Interviewer: A phenylalanine on a loop stands out at this site on the DUF4325 domain-containing protein from Methanosphaera.

The target sequence is: MIIKLYDEYKSSLNSVNMARDLFKQINNSSELEVILDFENVEFITLSFTQEYMTLKHDTGKRIHEINLNEENKTMLNVIAEKYGEKI

The starting minibinder, 93 residues long, is: MKTDRVIVERDKPITEPENIEALVENVVFWLNREEGVEDQYVYSIELVDQEPGTYVIEQDVELDGEPVFVTAYVEEDENGKITITIEEEPLEQ

Here is the predicted structure of the unmutated complex.
Amino acid sequence: MIIKLYDEYKSSLNSVNMARDLFKQINNSSELEVILDFENVEFITLSFTQEYMTLKHDTGKRIHEINLNEENKTMLNVIAEKYGEKI
Amino acid sequence: MKTDRVIVERDKPITEPENIEALVENVVFWLNREEGVEDQYVYSIELVDQEPGTYVIEQDVELDGEPVFVTAYVEEDENGKITITIEEEPLEQ
């Protein structure tokens, strides 16, 4: 499945609740492979990233991030490092 | 109390308040990281005052295990120049 995050959440991924809603959709799907498309997402904040990475680590799904701008990729990787991962 | 001022140059004004909050959260994060903070956690963010082009944002954060209260005073001019004055106060009791 492919989720276009701008279509769902617009230009800012900035809250714990957004991360939880996103993973509610992901975990309710029967598909094992999920592509998250960050095109047109301008801001990803620490508030979102903290919960996003926790939920990603705990999910049984295989998550693929695409179309991250450099700042957003760097933000995600700051927290991903705590889990021994790299995006 | 620690105070910093950051100027952000954009091609166009930010039109939605949630994008201002997101920008400010990220500026605070990168500023503290540049100053050597290794672990940051955000407990809450609140937009507490808003007038056209002027915002006050409060954050409860943790910097390397120390609780800190952040107040950000934001001014955006008509051309999209954003001036952010950031006050950080450690909460020790």

How do they meet?

Designer: That residue, target Phe43, lies against the binder's first helix, which continues past target Thr45 and Ser47 to a hydrophobic patch of Leu46, Met75 and Val78. The complexes are all models, so every binding outcome is a prediction rather than a measurement.

Interviewer: Glu18 in the binder's first helix only grazes target Ser12 and Asn14. What does Glu18→Lys do?

Designer: Computed binding goes up. The lysine hydrogen-bonds to the backbone of target Tyr9 and Ser12 and rests against Ser12, Asn14 and Met18, while binder Ala22 gains contact with Asn14. Its amine can donate to backbone carbonyls, as a carboxylate cannot, which probably explains the gain. This design becomes the template, the best so far, on which further replacements are made.

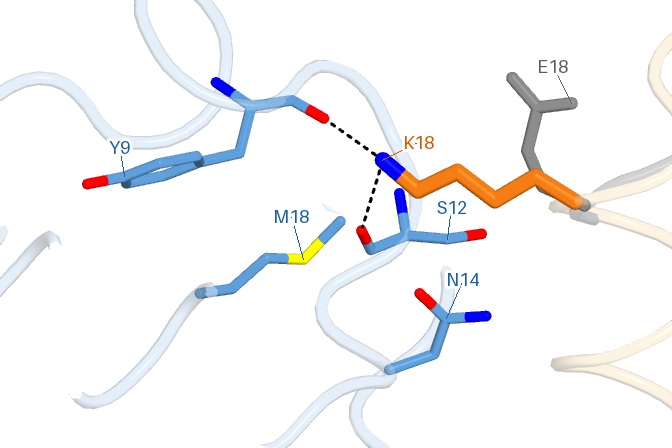
Glu18→Lys, with the old side chain in gray, the new one in orange, and target Tyr9, Ser12, Asn14 and Met18 in blue. Throughout, dashed lines are the polar contacts of just the one model drawn; the text counts only contacts that most of the models share.

Interviewer: And Thr83→Val, in the binder's fifth strand, where the threonine makes no lasting contact with the target?

Designer: It is predicted to bind more weakly. Valine makes no lasting contact either, so the interface offers no explanation.

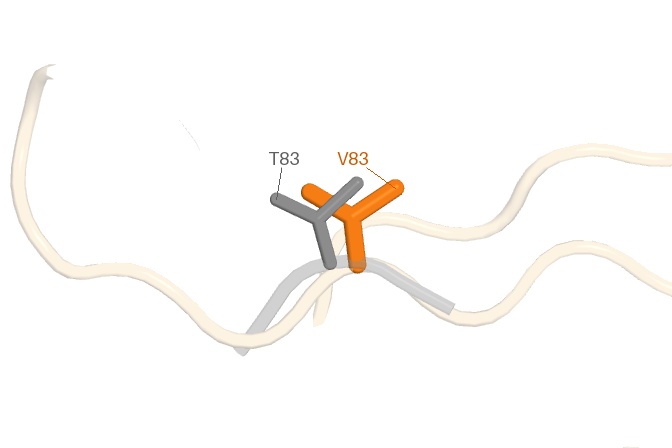
Thr83→Val, with no target residue near enough to draw.

Interviewer: In the binder's first helix, Glu25 hydrogen-bonds to target Thr45 and Ser47, and Asn26 to the backbone of Ile44. Both lean on Thr45. What about Glu25→Asp/Asn26→Ser?

Designer: Predicted affinity decreases sharply, and the binder cannot be placed reliably. The shorter side chains may fall short of their partners, though this design cannot apportion the blame.

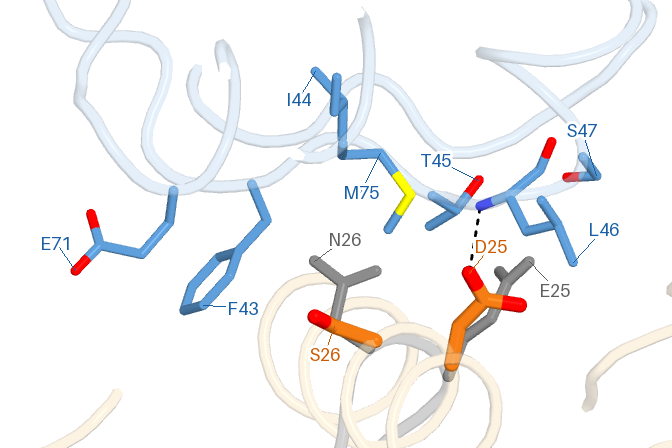
Glu25→Asp/Asn26→Ser, with target residues including Ile44, Thr45 and Ser47.

Interviewer: Binder Arg10, in the first strand, forms a salt bridge with target Glu42, and Tyr41, in the second, touches target Gln50. How does Arg10→Glu/Tyr41→Leu fare?

Designer: The pair is predicted to be very damaging. Leu41 touches target Gln50 and Lys82, but the salt bridge is gone, and binder Lys18 and Asn19 lose hydrogen bonds to target Tyr9 and Ser11, despite gains elsewhere. Repulsion between Glu10 and target Glu42 is plausible, although the leucine may contribute.

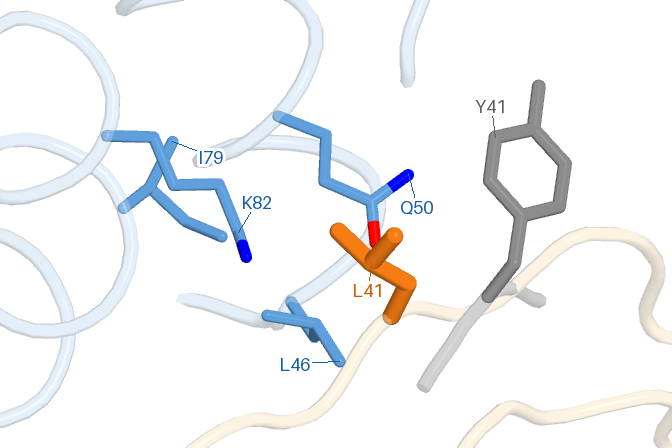
Tyr41→Leu, with target Leu46, Gln50, Ile79 and Lys82.

Interviewer: In the template, the binder's loop residue Ile14 sits against target Phe43, and Arg33, in the first helix, against Val78. What happens with Ile14→Thr/Arg33→Met?

Designer: Computed binding goes down a long way. Methionine keeps the Val78 contact, but threonine lets go of Phe43, and binder Lys18 loses its bond to target Tyr9. A smaller, more polar residue probably covers the ring less well, though neither replacement is tested alone.

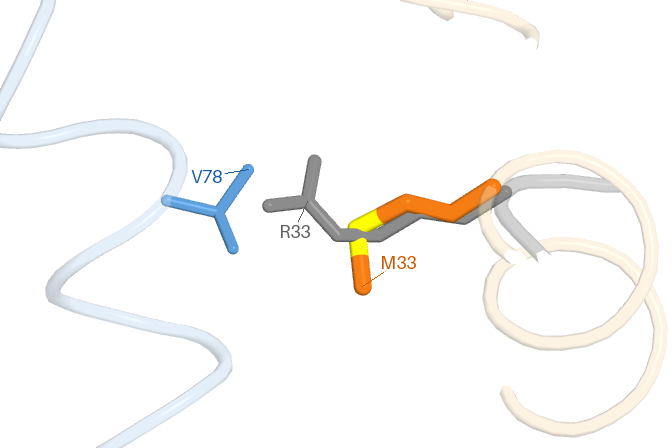
Arg33→Met, with target Val78.

Interviewer: Take Lys18→Ser/Ala22→Val. The lysine binds the backbone of target Tyr9 and Ser12, and the alanine, a turn along the helix, touches Asn14 and Phe43.

Designer: That design is predicted to bind far more weakly, with no dependable binding arrangement. Serine probably lacks the reach of lysine, and branched valine may crowd the space beside Phe43. Either could be responsible.

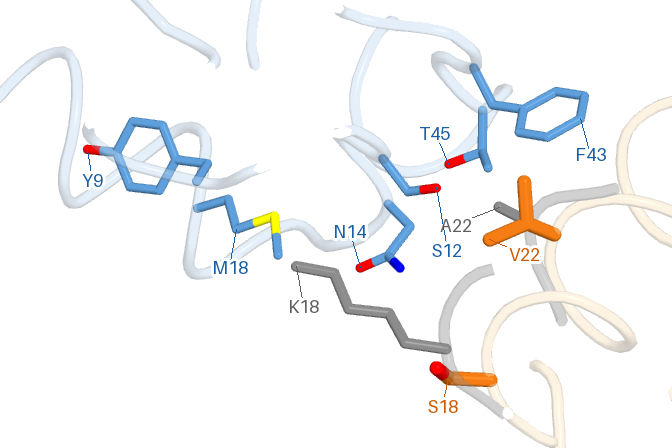
Lys18→Ser/Ala22→Val, with target residues including Tyr9, Ser12, Asn14 and Phe43.

Interviewer: What about Glu25→His alone, replacing the carboxylate that hydrogen-bonds to target Thr45 and Ser47?

Designer: Predicted affinity decreases greatly. Histidine touches Thr45, Leu46 and Ser47 but forms none of those bonds, and binder Ile14, Lys18 and Ala22 lose contacts too. A target helix begins here, and the free backbone NH groups and nearby hydroxyls at such a spot typically suit a negatively charged acceptor. Filling the space appears insufficient.

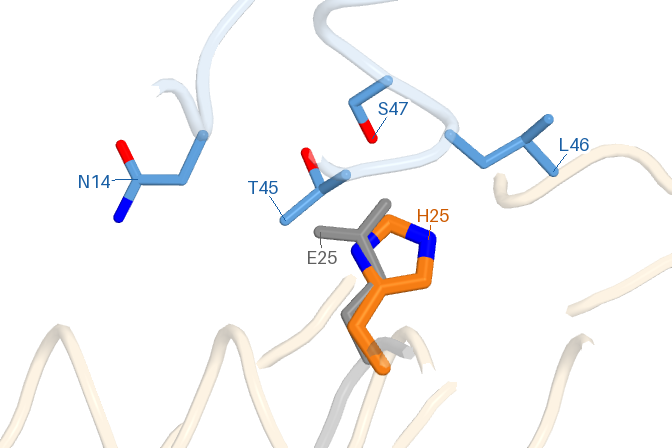
Glu25→His, with target Asn14, Thr45, Leu46 and Ser47.

Interviewer: Trp30, in the binder's first helix, lies across target Thr74, Met75 and Val78. How does Trp30→Leu do?

Designer: It is predicted to be highly damaging. Leucine holds no stable contact with the target, and further up the helix Lys18 loses target Tyr9 and Ala22 loses Asn14. Though hydrophobic, leucine seems too small to span this surface.

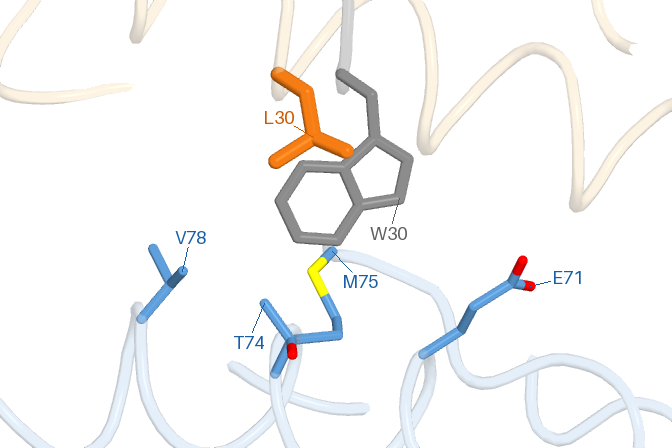
Trp30→Leu, with target Glu71, Thr74, Met75 and Val78.

Interviewer: Leu23, in the same helix, rests on target Phe43. What follows from Leu23→Ala?

Designer: Computed binding goes down. Alanine still touches Phe43, but binder Ile14 no longer does. The leucine may help hold together a hydrophobic cluster around the ring.

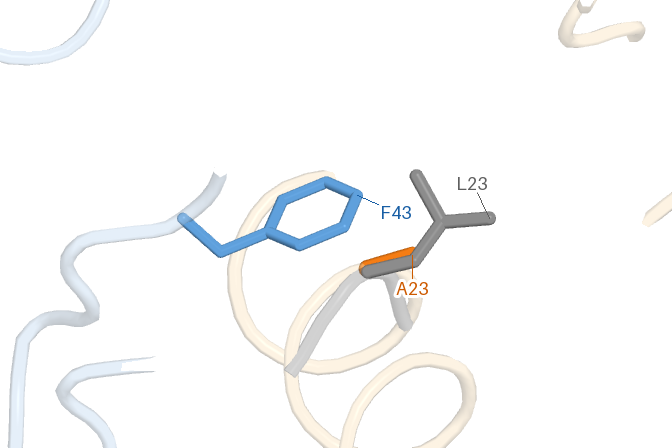
Leu23→Ala, with target Phe43.

Interviewer: Consider Glu25→Asp/Phe29→Val. Glu25 bonds to target Thr45 and Ser47, while Phe29, a helical turn away, covers Leu46, Met75 and Val78.

Designer: The design is predicted to bind much more weakly. Aspartate bonds to the Leu46 backbone but loses the Thr45 and Ser47 hydrogen bonds, and valine keeps Leu46 and Met75 but misses Val78. Both may be too short, and their effects cannot be separated here.

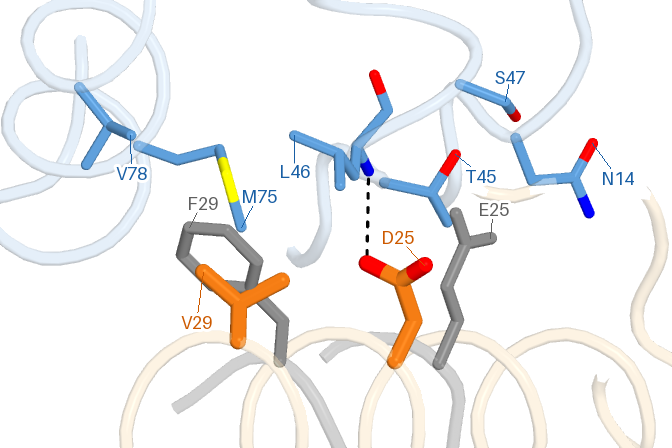
Glu25→Asp/Phe29→Val, with target residues including Thr45, Leu46, Ser47, Met75 and Val78.

Interviewer: And Trp30→Phe, exchanging one aromatic for another over target Thr74, Met75 and Val78?

Designer: Predicted affinity decreases steeply. Phenylalanine retains Thr74 and Met75 but not Val78, and binder Ala22 loses target Asn14. Together with the leucine result, this suggests that the breadth of tryptophan's double ring matters.

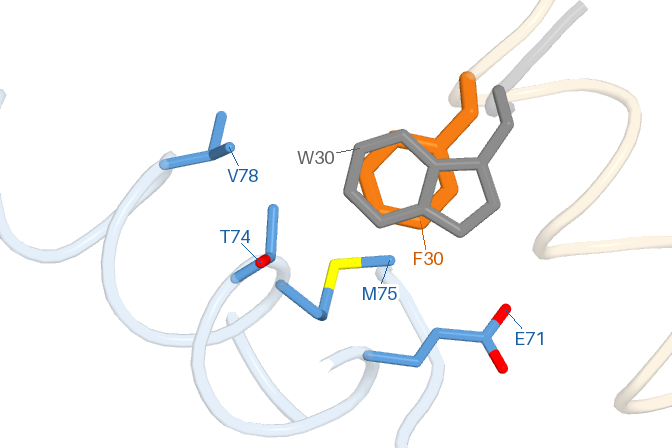
Trp30→Phe, with target Glu71, Thr74, Met75 and Val78.

Interviewer: What does Glu25→Arg/Arg33→Lys do, given Glu25's bonds to target Thr45 and Ser47 and Arg33's contact with Val78?

Designer: Computed binding goes down drastically, and no trustworthy complex emerges. Arginine brings a bulky, positive donor to a spot that seems to favor an acceptor. The lysine's share is unknown.

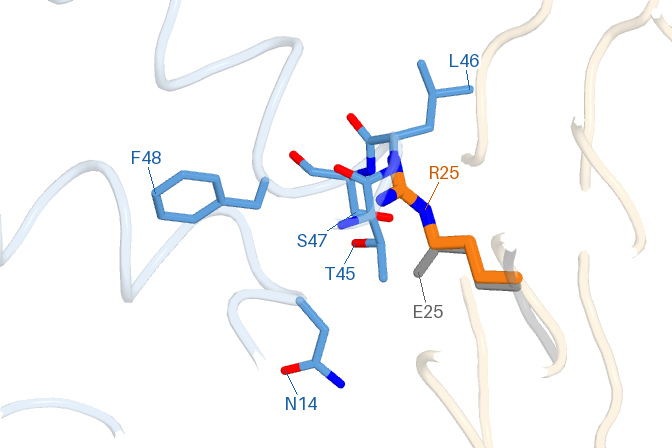
Glu25→Arg, laid onto the earlier design's pose, with target residues including Thr45, Leu46 and Ser47.

Interviewer: Binder Arg10 pairs with target Glu42, and Ala22 sits against Asn14 and Phe43. What about Arg10→Asp/Ala22→Phe?

Designer: This is predicted to be severely damaging. The salt bridge disappears, and Phe22 touches target Asn14 and Thr45 but not Phe43. Binder Ile14, Lys18 and Asn19 also lose contacts. Charge reversal, crowding by the new ring, or both could be the cause.

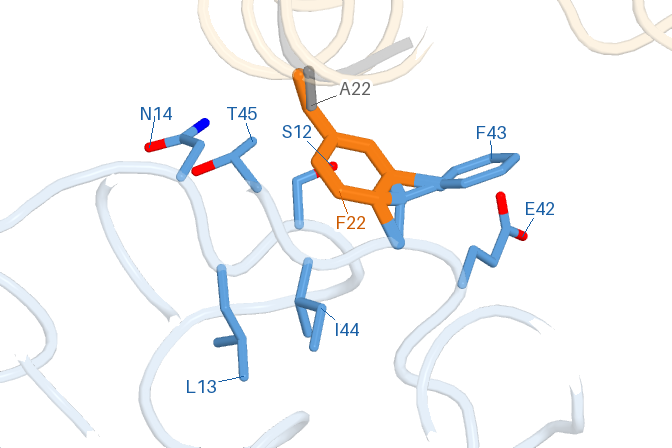
Ala22→Phe, with target residues including Asn14, Glu42, Phe43 and Thr45.

Interviewer: How does Glu25→Arg fare by itself, in place of the glutamate bonded to target Thr45 and Ser47?

Designer: It is predicted to bind far more weakly, and again the binder's position is uncertain. So this replacement suffices for a large loss without Arg33→Lys, probably because both its charge and its size are a poor match.

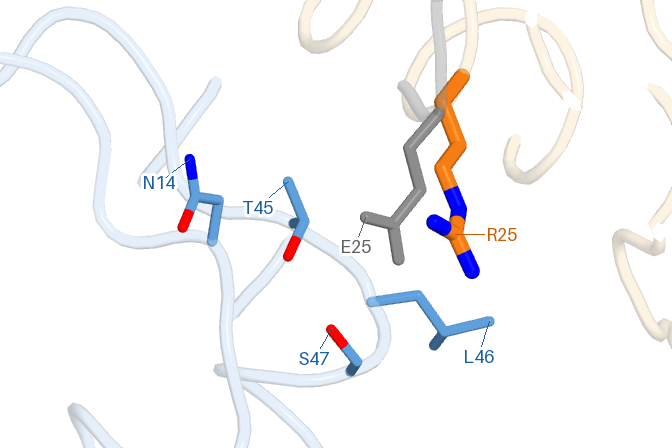
Glu25→Arg, with target Asn14, Thr45, Leu46 and Ser47.

Interviewer: And Glu25→Asp by itself, keeping the charge that faces target Thr45 and Ser47?

Designer: Predicted affinity decreases heavily. Aspartate touches Thr45 and bonds to the Leu46 backbone, but the hydrogen bonds to Thr45 and Ser47 vanish, and binder Lys18, Ala22 and Asn26 lose contacts. Glutamate's extra methylene appears to matter along with its charge. This replacement alone could account for the large losses in both earlier pairs containing it.

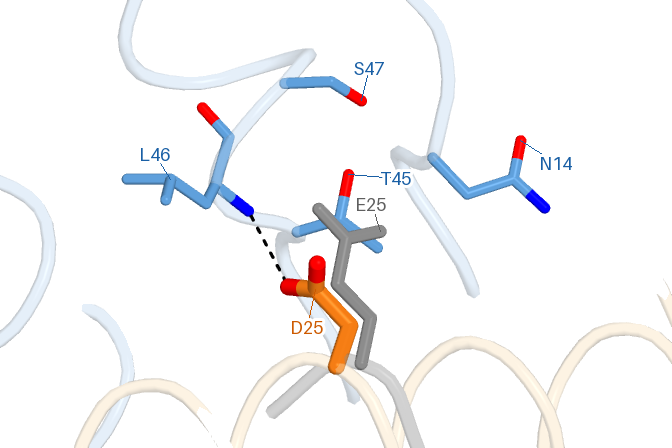
Glu25→Asp, with target Asn14, Thr45, Leu46 and Ser47.

Interviewer: The binder's own Gln50, in the second strand, and Glu76, in the fourth, have no persistent contact with the target. What does Gln50→Lys/Glu76→Gln do?

Designer: The pair is predicted to be advantageous, and it becomes the template. Neither new side chain engages the target, although the backbone of binder Val42 gains a hydrogen bond to target Gln50. The binder becomes less negative, which might help, but the contacts give no clear explanation and neither replacement can take the credit alone.

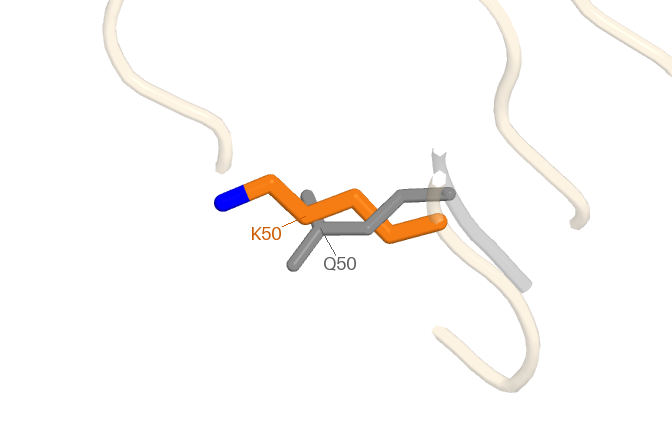
Gln50→Lys, with no target residue near enough to draw.

Interviewer: Which design is best overall?

Designer: The one carrying Glu18→Lys/Gln50→Lys/Glu76→Gln. It is predicted to bind much more tightly than the starting design, with a confidently modelled interface.

Its sequence is: MKTDRVIVERDKPITEPKNIEALVENVVFWLNREEGVEDQYVYSIELVDKEPGTYVIEQDVELDGEPVFVTAYVEQDENGKITITIEEEPLEQ

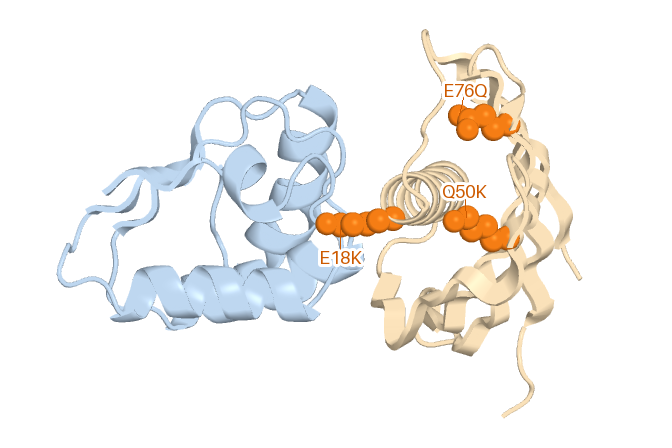
The whole final complex, with the target in pale blue, the binder in pale orange, and side chains that differ from the start as orange spheres.

Interviewer: What does this target want from a binder?

Designer: The predictions favor a helix that combines hydrogen bonding with hydrophobic cover. On the binder, they favor lysine at 18, reaching the backbone of target Tyr9 and Ser12, glutamate at 25 for target Thr45 and Ser47, and tryptophan at 30 across target Thr74, Met75 and Val78. Leucine at 23 is preferred to alanine beside target Phe43.

Evidence from paired replacements is less certain, but it supports keeping binder Arg10 opposite target Glu42, hydrophobic Ile14 and small Ala22 beside Phe43, Asn26 for the Ile44 backbone, and Phe29 over the hydrophobic patch. Binder Asn19, bonded to target Ser11 and Ser12, and Asp39, paired with target Lys82, also belong to the modelled interface but go untested.

The predictions argue against shortening the glutamate at 25 or removing its negative charge, against shrinking the side chains at 23 and 30 and, more tentatively, against an acid at 10 or bulk at 22. Even conservative replacements such as Glu25→Asp and Trp30→Phe carry a large predicted cost.